# Fitting a helical minibinder to a YkoF protein, swap by swap

A phenylalanine on a β-strand offers its aromatic ring to the binder, amid small polar side chains and loops bearing leucine and proline. This site belongs to the target, a thiamin/hydroxymethyl pyrimidine-binding YkoF putative domain-containing protein from Bacillota. The binder has 72 residues and meets it with two helices. None of these binders has been made or assayed, so all structures and outcomes are predictions.

Target sequence: MITCQVSLFPLGREDYEKVVLKVLDRLKGFNVEMELTPLSTVIRGDDEEVWKAVRDLYEEGRKEGGKVIFTVTMTNTMYSPIEVGS

Starting binder: SKLVKKILKKLYKLDKEQAKEIKEANKEEYEASEEEEGDEEEVEEKEEKVATLIDIAIIINDLIFFLKIIFA

Predicted starting complex, target first:
């Protein structure tokens, strides 16, 4: 199980949001769970499926966005919302 | 805890505001680069602004992610 946060930043594009949303739509083709935030997406799943998804996001992001910044932060440990009551 | 939830809420708000700033800065850079007799210094300045805003966004994203890991 890999949990990772990915972000794609197309540079010099007026249609920035359109490019990002189009690329993220490709996650539907992978067996991964996802959590969207304004500037990133957290994905979780089987190791190989997550690596495939990350690779595909970068390749499609480069294709659609041209010059991009792509960030990935990965963990194999627990990841959960902090909505635990105190 | 209540403090962690409050911090996360503020970070999500900042992330959303940062997204708007990046979108606007990218548009300004695009428009500057499309000028026929563009000012090279102006274009470079706008590119640096976009890069700075993205660096800030990466920090915010990482803080949110790390908090969710640490307090899991």
């Amino acid at each position: 199980m890999i949990t990772c946060q990915v972000s794609l930043f197309p540079l010099g594009r007026e249609d920035y949001e359109k490019v990002v949303l189009k690329v993220l739509d490709r996650l539907k083709g992978f067996n991964v769970e996802m959590e969207l935030t304004p500037l990133s997406t957290v994905i979780r799943g089987d190791d190989e499926e997550v690596w495939k998804a990350v690779r595909d996001l970068y390749e499609e992001g480069r294709k659609e966005g041209g010059k991009v910044i792509f960030t990935v932060t990965m963990t194999n440990t627990m990841y959960s919302p902090i909505e635990v009551g105190s | 805890s209540k403090l962690v939830k409050k911090i996360l809420k503020k970070l999500y708000k900042l992330d959303k505001e940062q997204a708007k700033e990046i979108k606007e800065a990218n548009k300004e850079e695009y428009e500057a680069s499309e000028e026929e007799e563009g000012d090279e210094e102006e274009v470079e300045e706008k590119e640096e602004k976009v890069a700075t805003l993205i660096d800030i966004a990466i920090i915010i994203n990482d803080l949110i992610f790390f908090l969710k890991i640490i307090f899991a």

Each step swaps one or two binder residues and compares the result with the reference, the best design so far.

## Step 1: p.Glu47Phe and p.Val50Leu

With p.Glu47Phe and p.Val50Leu in helix 2, the design ranks higher than the start and becomes the reference. Val50 only grazes the target's Leu11, whereas the longer Leu50 rests against it. Phe47 brushes the same leucine, where Glu47 has no lasting contact, and the binder's Asn26 gains a hydrogen bond to the backbone of target Arg13. Better cover for a nonpolar loop residue is a plausible reason, though neither swap can be credited alone.

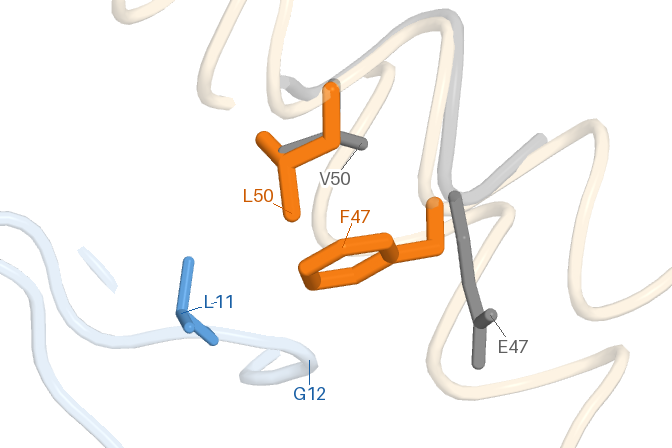
The swaps p.Val50Leu and p.Glu47Phe near target Leu11 and Gly12, with old side chains gray, new ones orange and target residues blue. Here and below, any dashes link polar atoms that lie close in one sampled model; a bond that most other predictions lack is treated as absent in the text.

## Step 2: p.Asp15Leu

The helix 1 swap p.Asp15Leu ranks higher and is carried forward. Asp15 lies against target Leu39 and hydrogen-bonds to its backbone. Leucine gives up that bond but touches both Pro38 and Leu39. The binder's Tyr12 also reaches Pro38, while its Gln18, Ile22 and Asn61 lose their packing against Leu39. This nonpolar loop may prefer an uncharged neighbor, since a carboxylate is costly to shield from water.

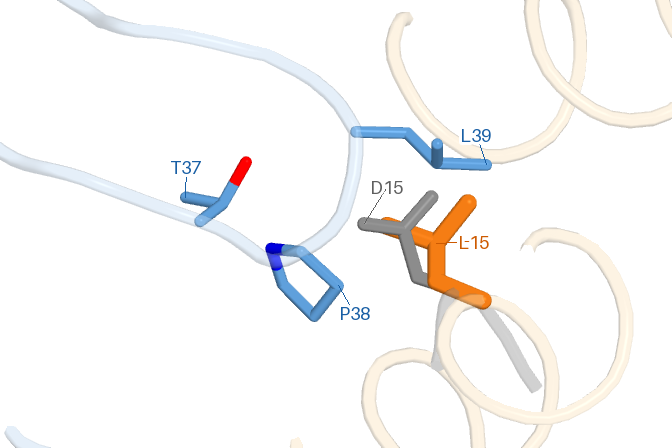
The swap p.Asp15Leu beside target Thr37, Pro38 and Leu39.

## Step 3: p.Lys9Phe and p.Lys16Tyr

Together, p.Lys9Phe and p.Lys16Tyr in helix 1 rank far lower, so both lysines stay. In the reference, Lys9 skims target Val84 and Lys16 leans on target Pro38. The variant cannot be placed reliably on the target, leaving no new contacts to interpret. Rigid rings may fit poorly where flexible, charged chains sit, but either swap could be responsible.

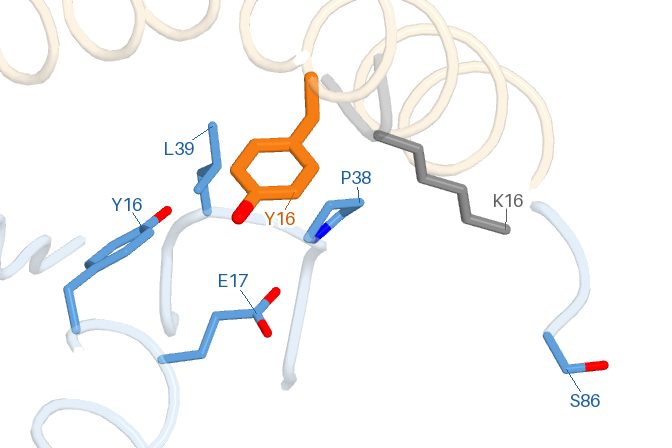
The binder swap p.Lys16Tyr, laid onto the earlier design's pose, near target Tyr16, Glu17, Pro38 and Leu39.

## Step 4: p.Glu29Asp

Shortening a helix 1 side chain with p.Glu29Asp leaves the ranking about the same, and the reference keeps glutamate. Both acids make only glancing contact with target Gly12, so the local chemistry hardly changes. The binder's Ile22 loses contact with target Phe9 at no evident cost.

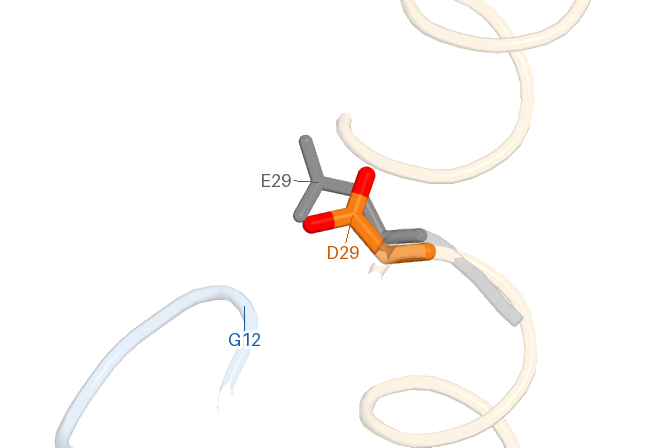
The swap p.Glu29Asp next to target Gly12.

## Step 5: p.Leu15Gly and p.Lys68Arg

The pair p.Leu15Gly and p.Lys68Arg ranks higher, and both enter the reference. Near the end of helix 2, Arg68 keeps the lysine's target contacts: a salt bridge to Glu35, packing against Tyr79 and Ile82, and a backbone-to-backbone hydrogen bond with Ser80. It also adds further hydrogen bonding to Ser80.

Gly15, lacking a side chain, scarcely reaches target Pro38 and Leu39. The binder's Gln18 and Ala57 now meet Leu39 as its Ala19 lets go. Arginine's richer bonding may outweigh the lost leucine contacts, or glycine may let the loop settle differently; this step cannot separate the two.

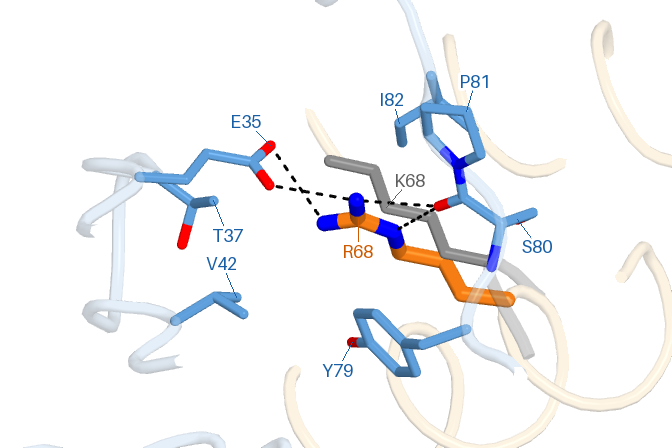
The swap p.Lys68Arg among target Glu35, Tyr79, Ser80 and Ile82.

## Step 6: p.Ala57Met and p.Ile58Val

Combining p.Ala57Met with p.Ile58Val in helix 2 gives a design that ranks far lower, and neither is kept. Met57 touches the same target residues as alanine, Phe9 and Leu39, and Val58 still meets target Thr71. The losses appear on helix 1, where Ile22 parts from target Phe9 and Tyr16, and Gln18 from target Leu39. The larger methionine may wedge that helix away, although the smaller valine could also contribute.

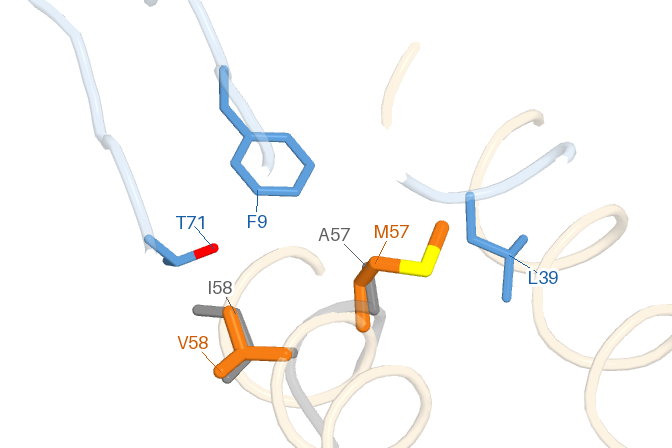
The swaps p.Ala57Met and p.Ile58Val with target Phe9, Leu39 and Thr71.

## Step 7: p.Gln18Arg and p.Phe65Ala

A variant carrying p.Gln18Arg and p.Phe65Ala ranks lower and is set aside. Arg18 lies against target Leu39 just as glutamine does. On helix 2, Phe65 spreads across target Gln5, Thr73, Met74, Thr75 and Tyr79, of which alanine reaches only Thr73. The nearby binder residue Arg68 also loses some contact with the target's Ser80 and Ile82. Removing the broad ring is the likelier cause, but it is not tested alone.

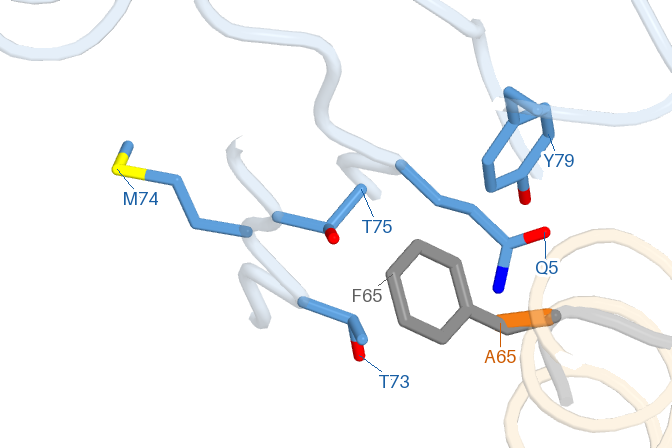
The swap p.Phe65Ala over target Gln5, Thr73, Met74, Thr75 and Tyr79.

## Step 8: p.Asn61His and p.Phe65Val

With p.Asn61His and p.Phe65Val, the design ranks far lower, and the reference stands. Asn61, one helical turn from Phe65, hydrogen-bonds to target Ser7 and the backbone of target Leu39, while its own backbone bonds to target Gln5. The variant yields no trustworthy model of the complex. Disturbing this polar network while shrinking the neighboring ring to valine may remove too much support from helix 2.

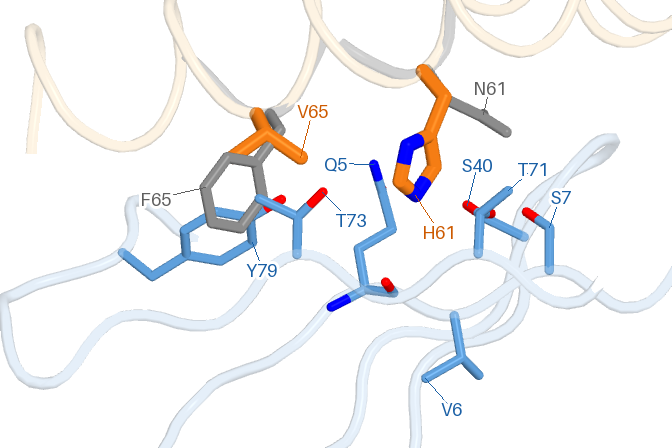
The swaps p.Asn61His and p.Phe65Val near target Gln5, Ser7, Thr73 and Tyr79.

## Step 9: p.Ala57Leu

On its own, p.Ala57Leu ranks far lower, so alanine remains. Leucine still touches target Phe9 and Leu39, but as in step 6, the binder's Ile22 loses Phe9 and its Gln18 loses Leu39. New contacts elsewhere, including binder Tyr12 with Leu39, do not compensate. This swap isolates position 57 and suggests that a small side chain there lets both helices close around the same target residues.

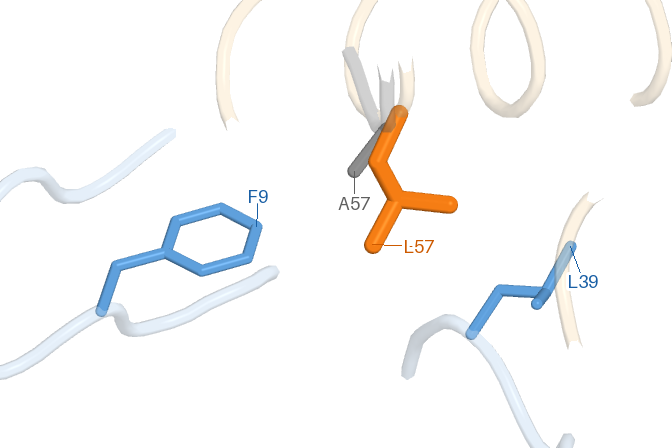
The swap p.Ala57Leu beside target Phe9 and Leu39.

## Step 10: p.Leu50Met

The ranking is essentially unchanged by p.Leu50Met, and Leu50 is retained. Methionine rests against target Leu11 much as leucine does, so either flexible, nonpolar chain seems long enough. Farther away, the binder's Tyr12 and Arg68 lose contact with target Ile82 without a clear penalty.

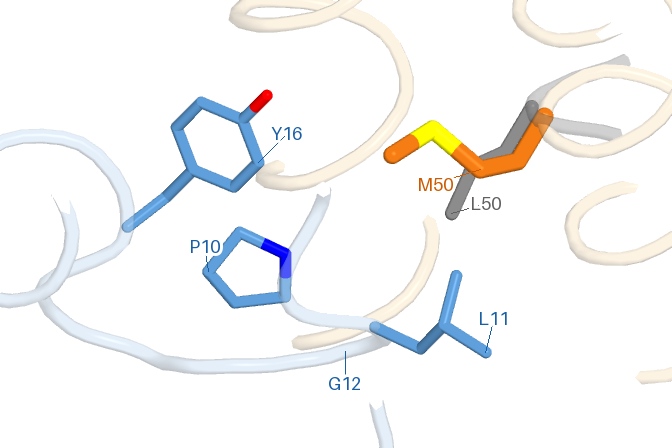
The swap p.Leu50Met near target Pro10, Leu11, Gly12 and Tyr16.

## Step 11: p.Glu29Leu

The design with p.Glu29Leu ranks higher and takes over as the reference. In the outgoing reference, Glu29 hydrogen-bonds to the backbone of target Gly12; leucine lies against that glycine instead. Glycine leaves its backbone exposed, and a nonpolar chain can cover it without burying a charge. That reading also fits step 4, where exchanging one acid for another makes little difference.

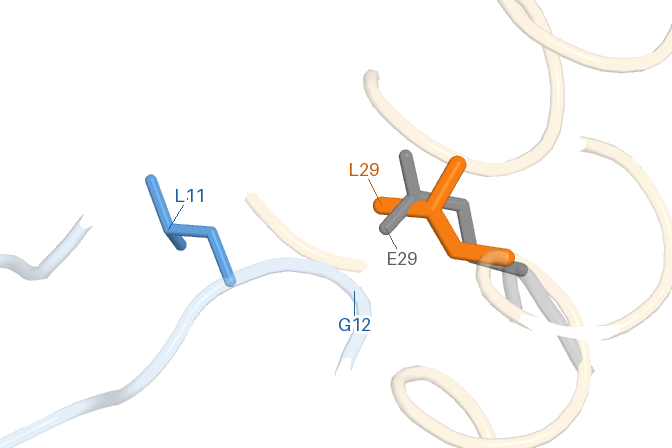
The swap p.Glu29Leu alongside target Leu11 and Gly12.

## Step 12: p.Ile22Leu

In helix 1, p.Ile22Leu ranks about level with the reference and is not adopted. Both isomers nestle against the target's Phe9 and Tyr16. These rings appear to accept a nonpolar partner of this size with either branching pattern.

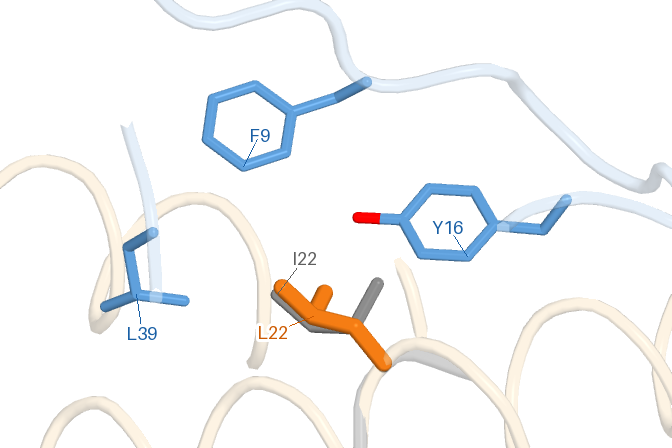
The swap p.Ile22Leu with target Phe9, Tyr16 and Leu39.

## Step 13: p.Asn26Gln and p.Leu50Ile

Made together, p.Asn26Gln and p.Leu50Ile rank lower, and both are dropped. Asn26 hydrogen-bonds to the target backbone at Pro10, Gly12 and Arg13. The longer glutamine loses the Arg13 bond, though it picks up contact with target Leu11. Ile50 only grazes Leu11, like the original valine, which also branches close to the backbone. A misplaced amide, looser nonpolar contact or both could explain the decline.

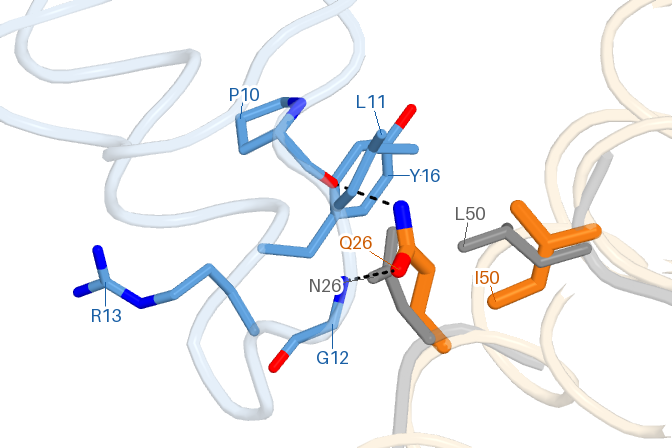
The swaps p.Asn26Gln and p.Leu50Ile by target Pro10, Leu11, Gly12, Arg13 and Tyr16.

## Step 14: p.Asn61Arg

The single swap p.Asn61Arg ranks lower, leaving Asn61 in place. Arginine preserves the hydrogen bonds to target Gln5 and Ser7 and adds one to Thr71, but forfeits the bond to the Leu39 backbone. The binder's Ala57 also loses target Phe9. New hydrogen bonds form elsewhere too, yet a long, charged chain seems to suit this spot less well than a compact, neutral amide.

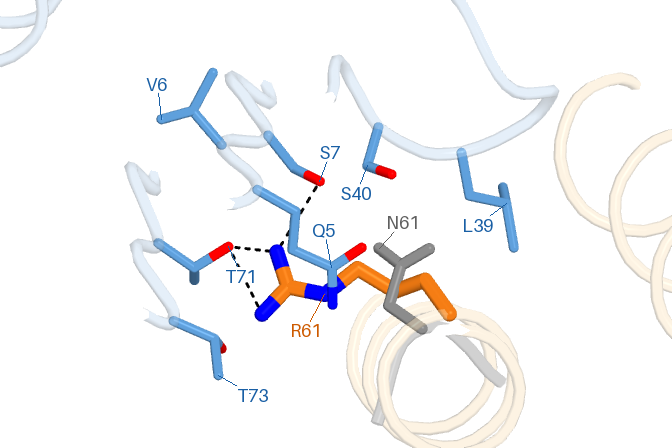
The swap p.Asn61Arg among target Gln5, Ser7, Leu39 and Thr71.

## Step 15: p.Ile69Val

Trimming the end of helix 2 with p.Ile69Val makes no real difference to the ranking, so isoleucine stays. Valine keeps the contacts with target Thr75 and Tyr79 but falls short of Thr77. That contact apparently adds little to predicted binding.

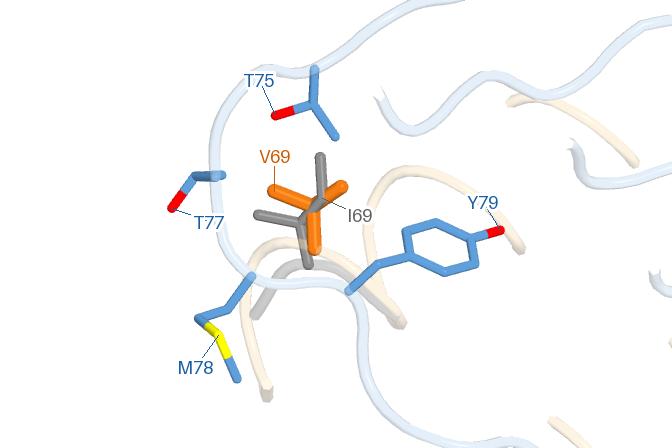
The binder swap p.Ile69Val near target Thr75, Thr77, Met78 and Tyr79.

## Step 16: p.Asp62His

After p.Asp62His in helix 2, the design ranks about the same, and the reference is unchanged. Aspartate and histidine each only skim target Gln5 and Thr73. Such light contact probably explains why the change in charge and shape is tolerated.

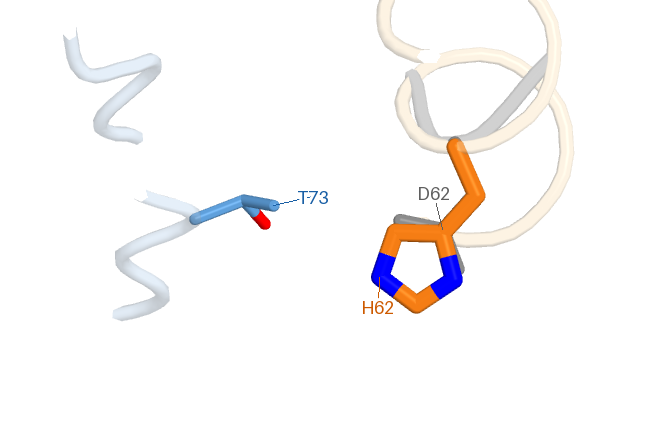
The swap p.Asp62His next to target Thr73.

## The resulting design

The best design is the reference from step 11, which ranks far higher than the start. It carries p.Asp15Gly (by way of leucine), p.Glu29Leu, p.Glu47Phe, p.Val50Leu and p.Lys68Arg, and its interface is modelled with confidence.

Final binder: SKLVKKILKKLYKLGKEQAKEIKEANKELYEASEEEEGDEEEVEEKFEKLATLIDIAIIINDLIFFLRIIFA

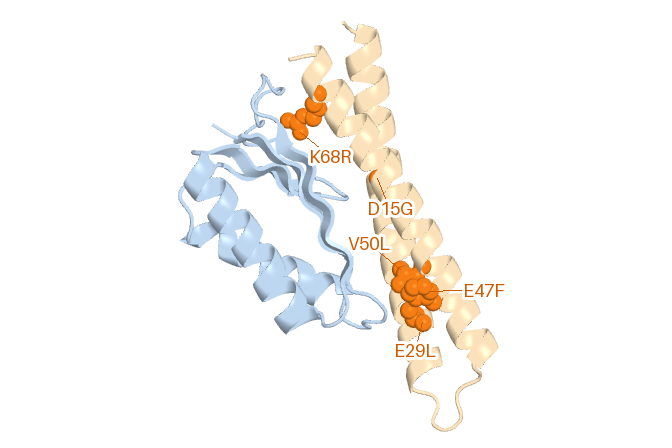
The whole final complex, with the target pale blue, the binder pale orange and side chains that differ from the start as orange spheres.

## What this target wants from a binder

Around the target's Phe9, the predictions favor close nonpolar packing without crowding: isoleucine or leucine at binder position 22, and alanine at 57. The binder's Ile54 also meets this ring but is never varied. Along the target loop from Pro10 to Arg13, they favor leucine at binder position 29 and leucine or methionine at 50, with Asn26 bonding to the loop's backbone.

Farther along helix 2, the preferred designs have a compact amide at 61, a broad aromatic ring at 65, and arginine at 68 to engage target Glu35 and Ser80. On helix 1, they keep position 15 uncharged beside target Pro38 and Leu39. The evidence for Gly15, Asn26, Phe47, Phe65 and Arg68 comes from paired swaps and is therefore less certain. Binder positions 62 and 69 tolerate the alternatives tried.

The predictions weigh against bulk at 57, arginine at 61, and replacing Lys9 and Lys16 together with aromatic residues. Shrinking Phe65 or lengthening Asn26 also looks risky. Overall, they favor covering the target's nonpolar loop surfaces while preserving the hydrogen bonds that short binder side chains make to its backbone.